# Shaping a minibinder against N-(5'-phosphoribosyl)anthranilate isomerase

The starting design is a 70-residue minibinder that lays its second and third helices against a helix and neighboring loops of N-(5'-phosphoribosyl)anthranilate isomerase from Pseudomonadota. All structures and binding outcomes here come from prediction rather than experiment.

Target sequence: MHTRIKICGLTRPDDVKAAIDCGADALGFVFYERSPRHVSLAQAERLLTLLPPLVSAVGLFVDASAEAVRATLAAVPLDQLQFHGAESADFCRQFGRRWFKAVPMRDLPDAASAAAWLAAYPDSSAFLFDAFGRAQMGGSGEVFDWSCLPPTDRPVILAGGLHAGNVGDAIRRFRPFAVDVSSGVESAPGVKSSAKMRAFITAVRNAYEPDSP

Starting binder sequence: MNYEEARAFHDKTLPEFLAERGRTKKDVSQEKIEQAFRAFQRFLASRAEAGPTMKDIYAGLIAILEVTFG

Predicted complex (target, then binder):
Amino acid sequence: MHTRIKICGLTRPDDVKAAIDCGADALGFVFYERSPRHVSLAQAERLLTLLPPLVSAVGLFVDASAEAVRATLAAVPLDQLQFHGAESADFCRQFGRRWFKAVPMRDLPDAASAAAWLAAYPDSSAFLFDAFGRAQMGGSGEVFDWSCLPPTDRPVILAGGLHAGNVGDAIRRFRPFAVDVSSGVESAPGVKSSAKMRAFITAVRNAYEPDSP
Amino acid sequence: MNYEEARAFHDKTLPEFLAERGRTKKDVSQEKIEQAFRAFQRFLASRAEAGPTMKDIYAGLIAILEVTFG
């Protein structure tokens, strides 16, 4: 019942240092030019010099060309690749690096269609379920029903709309391998708040207190 | 895969799936059959840009049927 913590969308050296100091297990760096959290290769190189051993560097891509992914890997010492678009499993395999696939839960509002998505990625090292916590289905403000998570034997990462106020319930309900947070610990897009990161990590730690066997 | 192709593939695969588990279409509700097909359509739509292989499509449909019918 040990939940790991990924903080994604880091752009600033002080925020990287603060995320590490707060106890994040993994840091995410976004290589998608349309994101307000995008980092250039030069930025990412500088930021990654701050990571100590045992903190994982995760690169996030959205439908990037194979050439762009390879250029990023040549310049930036990423530990894992997060594919967050419509990338095929064959595309994800070609880089010789551990990777995991995001599952677009807004488009897959039921366990059956989500299970079909997972089946297309038999060798994904984990699944990241995006839009957890604040996703809406349809056009009328419906609350996303997290009971629709499909069964899987791979590590589960919960993402999308998590913050200190909701992450504890998410952990107790789903017992994920990890939780991922981006905007929920920000003061502005791409700018993290040390106070929000500490509150988030405290909420995660409080939620996974050991249960008696 | 367009609507007609998806319907045909679903309708061909479902009885084979059920038969392997000792069941027939009379053992399941038409409502659940249509729920499974709608989930299949959502899966296909979510994959449209990627161009999934037939192996991926079959595996996805089997996963849908397992969740829907057990």

On binder helix 2, A39 meets target A112 and S113, while R42 rests against target P109 and forms a salt bridge with D110. Binder F43, S46 and R47 surround target W117 and also reach target A116, L108 and Y121, respectively. On helix 3, binder D56, A63, I64 and V67 cover the target's A111, A112, A115, A116 and A120.

Each step makes one binder mutation in the current lead, the best design so far, and is judged against it.

## S46M

What happens when methionine replaces serine on helix 2?

Predicted affinity decreases. Binder S46 fits against target L108 and W117, whereas the mutant cannot be placed reliably. Methionine suits such nonpolar neighbors chemically, so its length is the likelier problem.

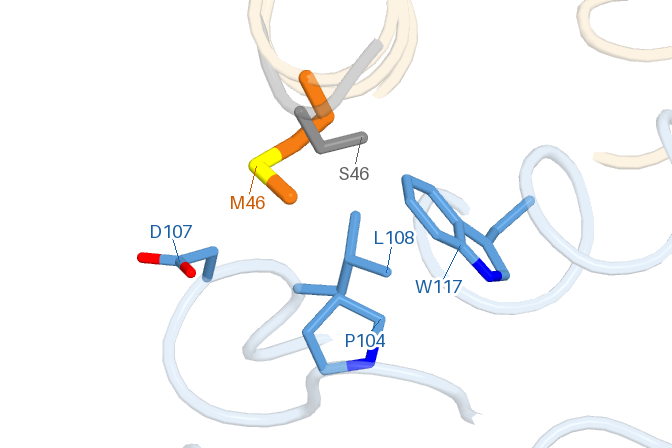
S46M, with the old side chain gray, the new one orange, and target P104, D107, L108 and W117 blue. Dashes in these pictures mark polar contacts in a single prediction; the description keeps to bonds found in a majority of the models.

## A39L

How does leucine fare in place of this alanine?

It gives a far poorer predicted binder. Binder A39 lies against A112 and S113 of the target helix, and with leucine the docking becomes uncertain. The helices probably approach too closely for a branched side chain.

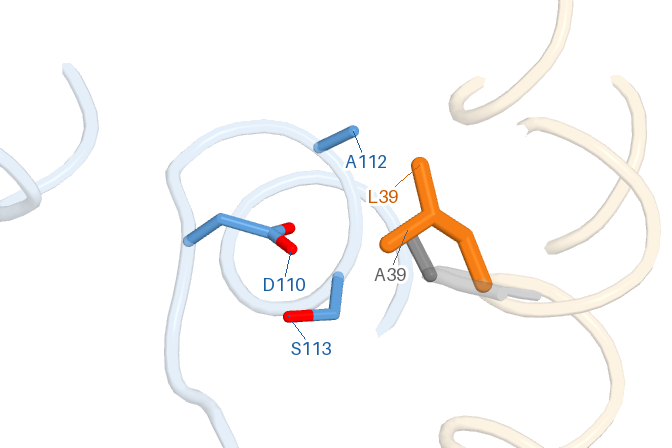
A39L beside target D110, A112 and S113.

## R42H

What follows from exchanging this arginine for histidine?

Predicted affinity decreases sharply, and no dependable arrangement emerges. Binder R42 leans on target P109 and pairs with D110. Histidine, shorter and mostly neutral, presumably cannot supply that reach or charge.

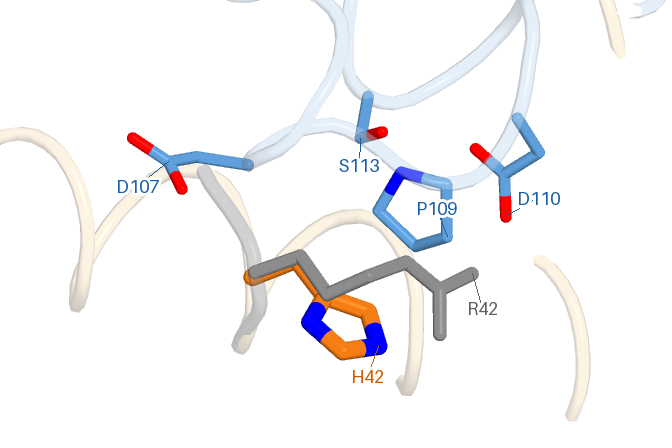
R42H with target D107, P109, D110 and S113.

## R47Q

How does glutamine compare with arginine at position 47?

It is far inferior by the score. Binder R47 lies along target W117 and Y121 and hydrogen-bonds to the latter, while the mutant's placement is unresolved. Glutamine may offer these rings too little nonpolar surface.

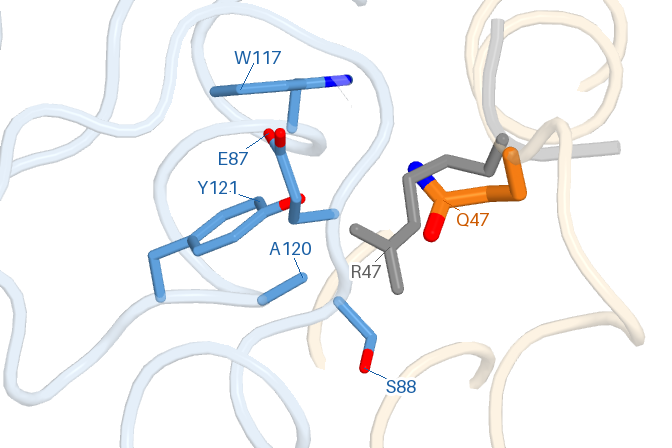
R47Q near target E87, S88, W117, A120 and Y121.

## E49R

What does reversing a charge on helix 2 do?

Predicted affinity increases, and E49R is carried forward. Neither side chain holds a steady target contact, and binder R47 loses its packing against target Y121 while keeping the hydrogen bond. The contacts do not explain the gain, though a positive charge may suit the nearby target D63.

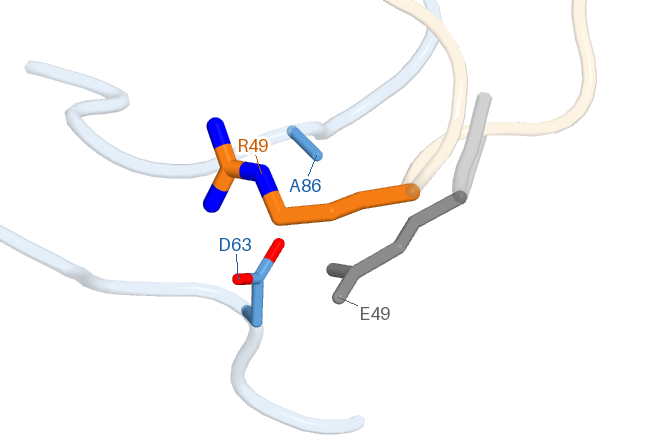
E49R with target D63 and A86.

## R47W

What is the effect of tryptophan at position 47?

The mutant is a poorer predicted binder. Binder W47 touches target W117, A120 and Y121, but gives up arginine's hydrogen bond to Y121. Its rigid rings may fit too awkwardly to repay that loss.

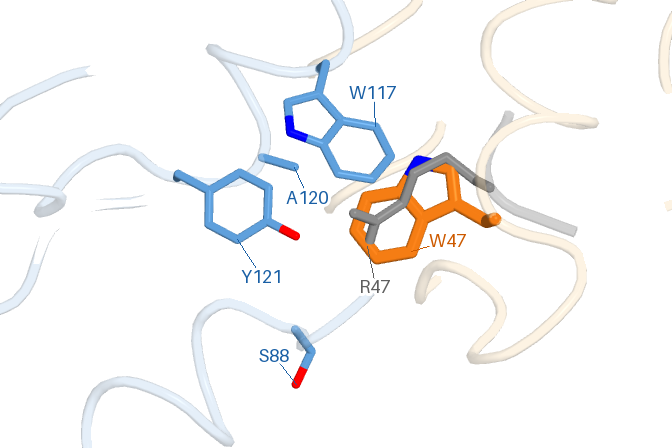
R47W beside target S88, W117, A120 and Y121.

## A63F

How does the design respond to phenylalanine on helix 3?

Predicted affinity decreases steeply. Binder A63 meets target A115, and the mutant yields no trustworthy complex. An aromatic ring at this alanine-to-alanine contact probably holds the helices apart.

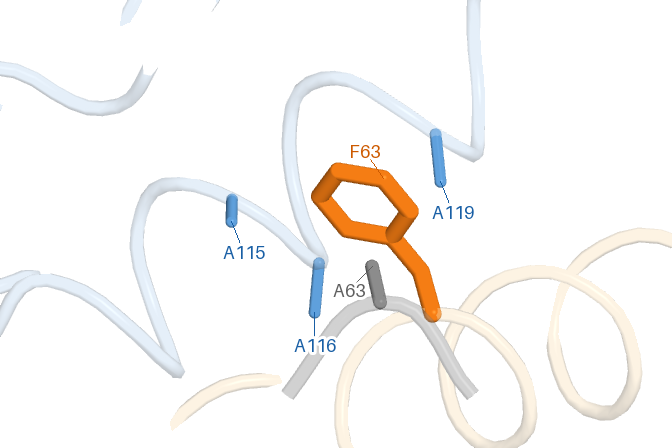
A63F facing target A115, A116 and A119.

## S46A

What comes of removing the hydroxyl at position 46?

The result is a better predicted binder, so the current lead becomes S46A+E49R. Alanine keeps serine's contacts with target L108 and W117, and likely suits them because it brings no polar group to bury. Elsewhere, binder R49 gains a salt bridge with target D63, and binder V67 loses a contact with target P151.

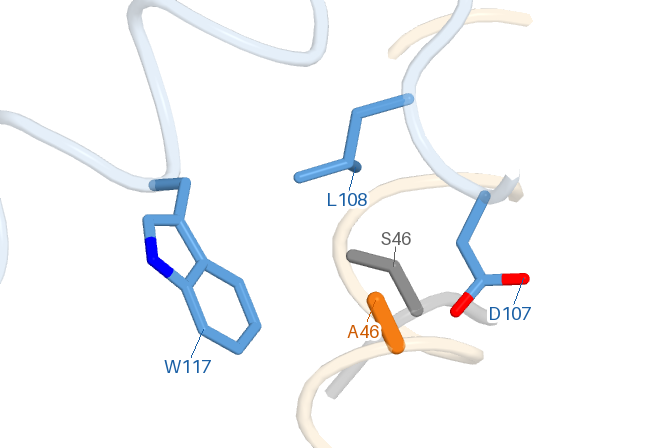
S46A with target D107, L108 and W117.

## A46W

And if that alanine becomes tryptophan?

The design is far inferior by the score. Binder W46 still meets target W117 but trades L108 for P104 and D107. Together with the methionine result, this suggests a recess sized for a small residue.

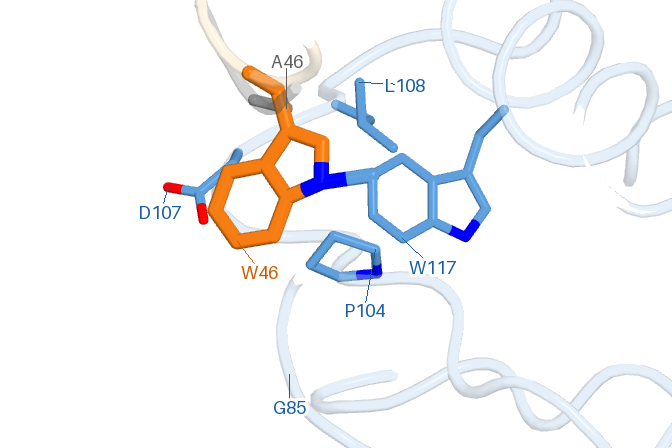
A46W among target G85, P104, D107, L108 and W117.

## R47M

Where does methionine at position 47 rank?

It is superior by the score, making S46A+R47M+E49R the current lead. The hydrogen bond to target Y121 goes, and binder M47 nestles against target W117, A120 and Y121. Tryptophan reaches the same residues in an earlier lead, so fit seems decisive: methionine is more pliable than tryptophan and less polar than glutamine or arginine.

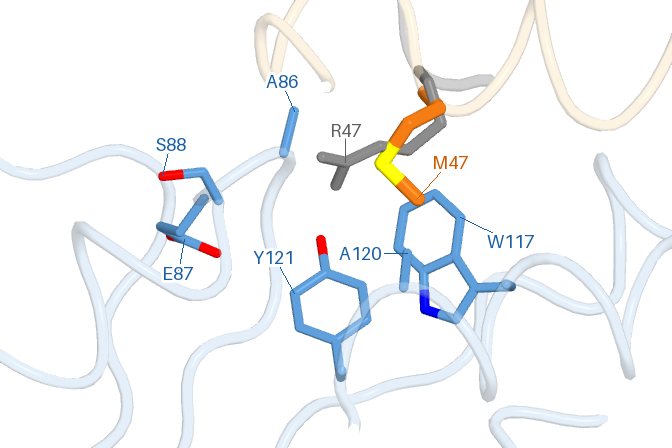
R47M near target A86, E87, S88, W117, A120 and Y121.

## M47P

What does proline do at the same site?

Predicted affinity decreases greatly. Binder P47 touches target D107 instead of W117, A120 and Y121. Binder R49 exchanges its salt bridge for hydrogen bonds to the backbone of target D63 and A86, and binder D56 meets target A120. Proline probably disturbs helix 2 as well as removing methionine's packing, shifting the whole binder.

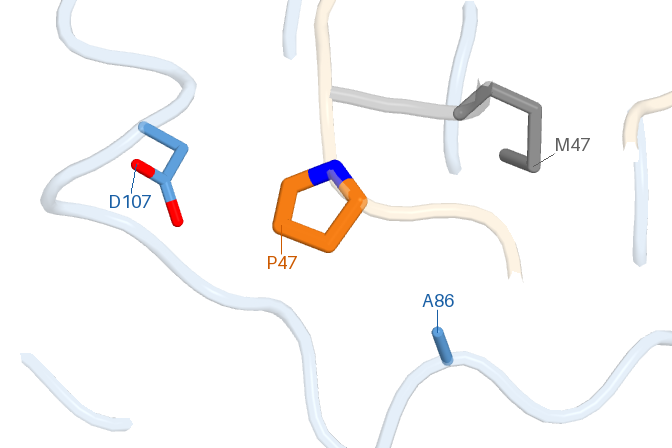
M47P with target A86 and D107, the old binder laid onto the new pose.

## A59E

Does an acidic residue at position 59 make a difference?

Predicted affinity is essentially unchanged, and the current lead stays. Alanine and glutamate both only graze target A119, suggesting that this helix 3 site lies at the rim, where a charge can remain in water.

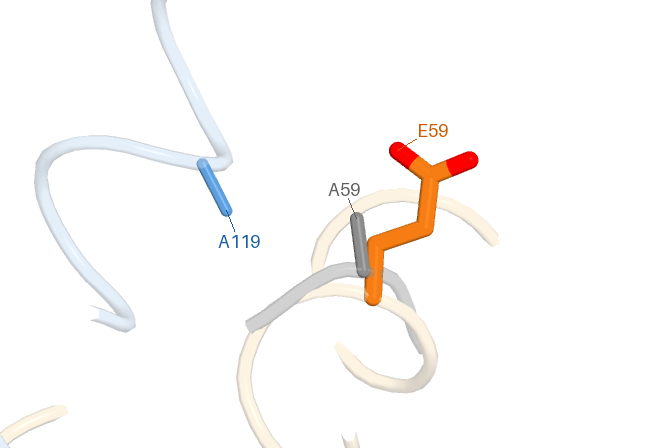
A59E beside target A119.

## A59M

What about methionine there?

It is about level by the score and is not kept. Like alanine, it just brushes target A119, so the added nonpolar surface apparently finds little to cover.

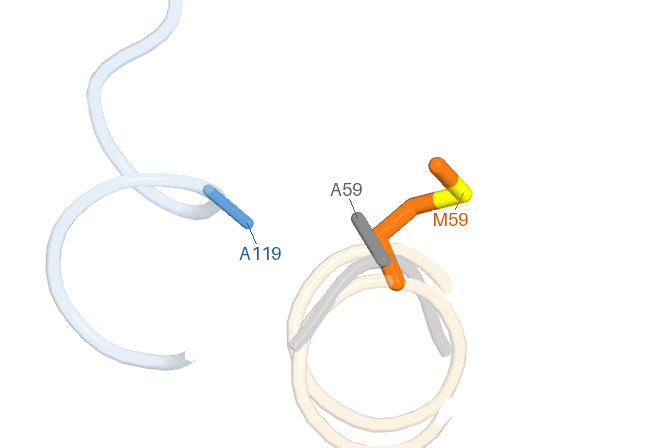
A59M beside target A119.

## I64H

How does histidine perform in place of this isoleucine?

It makes a much poorer predicted binder, with no reliable docking. From helix 3, binder I64 covers target A112 and A116. Their methyl groups offer a polar ring no hydrogen-bond partner, which may account for the loss.

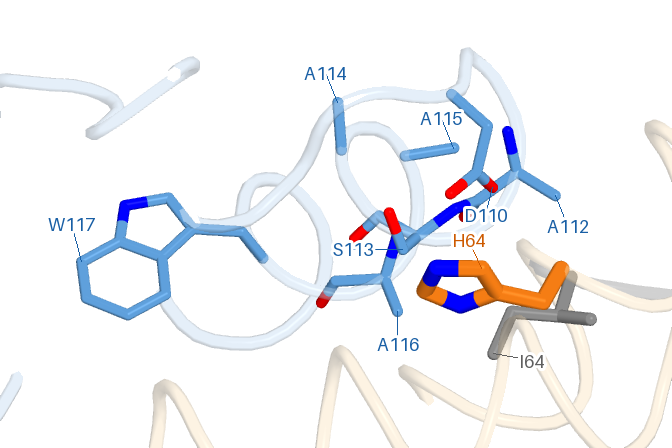
I64H laid onto the earlier design's pose, with target D110 and A112 through W117.

## A50K

What results from lysine at position 50 of helix 2?

The mutant is inferior by the score. Binder A50 skims target A86, E87, S88 and Y121. Lysine presses against A86 and E87 and hydrogen-bonds to Y121 and the E87 backbone, but binder M47 loses contact with target Y121. The new bonds may not make up for that disturbed packing.

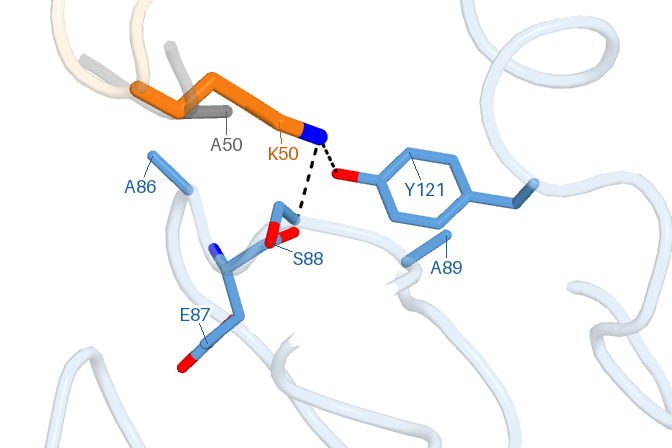
A50K with target A86, E87, S88, A89 and Y121.

## E4A

What happens when a glutamate on helix 1 becomes alanine?

Predicted affinity holds about steady, and the mutation is left behind. Neither residue makes lasting contact with the target, consistent with a site away from the interface.

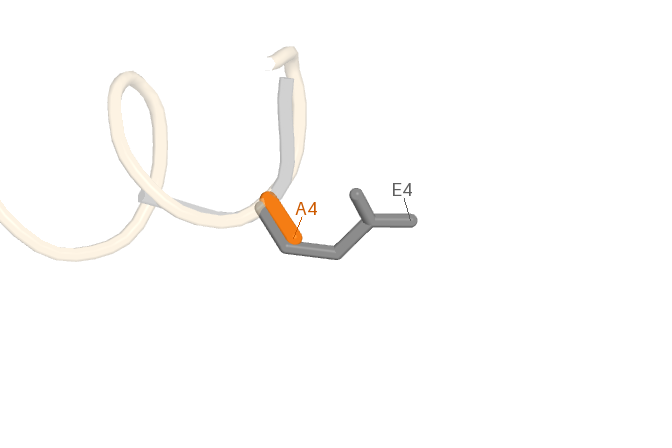
E4A, with no target residue close enough to be drawn.

## A50S

How does serine compare with alanine at position 50?

The two are comparable predicted binders, so alanine stays. Binder S50 replaces alanine's glancing contacts with a hydrogen bond to the backbone of target A86. That bond may just offset the cost of taking a hydroxyl out of water.

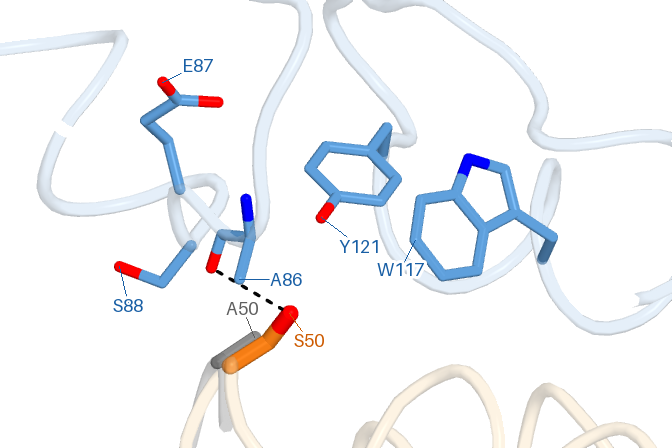
A50S near target A86, E87, S88, W117 and Y121.

## G60M

What does adding a side chain at position 60 bring?

Predicted affinity decreases substantially. Binder G60, on helix 3, has only faint contact with target A116 and A119, whereas methionine bears against both and against A120. Despite the added contact, its bulk probably spoils the close approach of the helices.

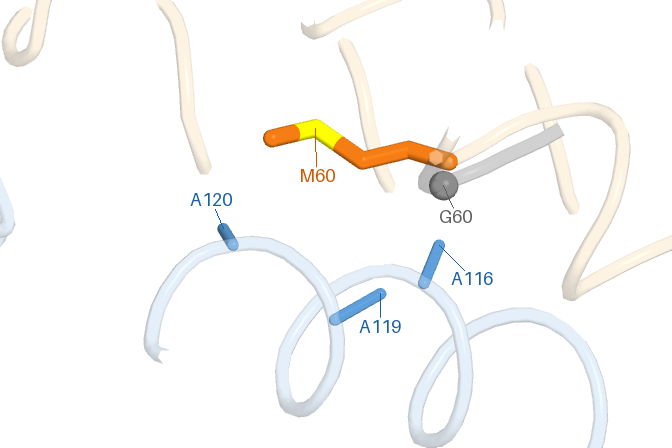
G60M facing target A116, A119 and A120.

## S46A+R47M+E49R

The best design in the series carries S46A+R47M+E49R. It is far superior to the start by the score, and its interface is predicted with confidence.

Final binder sequence: MNYEEARAFHDKTLPEFLAERGRTKKDVSQEKIEQAFRAFQRFLAAMARAGPTMKDIYAGLIAILEVTFG

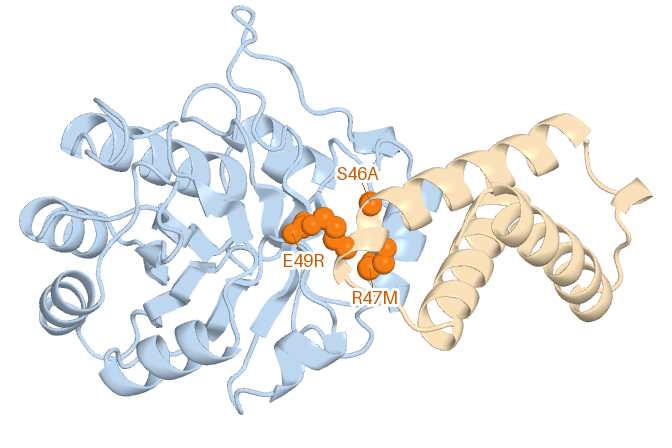
The whole final complex, with the target pale blue, the binder pale orange and the side chains that differ from the start as orange spheres.

## What this target wants from a binder

The predictions favor a closely fitted nonpolar cluster around target W117: an aromatic F43, a small A46 and a flexible M47 on the binder. Beside it, binder R42 and R49 supply positive charges for target D110 and D63. Along the target's alanine-rich helix, they favor small binder residues at 39, 60 and 63, with aliphatic I64 and V67 alongside. Binder F43 and V67 are never varied, so their roles rest on modelled contacts alone.

The predictions disfavor bulk at binder positions 39, 46, 60 and 63, histidine at 42 or 64, lysine at 50, and glutamine, tryptophan or proline at 47. Positions 4 and 59 tolerate the mutations tried, and 50 accepts serine, all without clear gain. On this surface, predicted affinity appears to depend more on side chains that fit the available space than on extra contacts.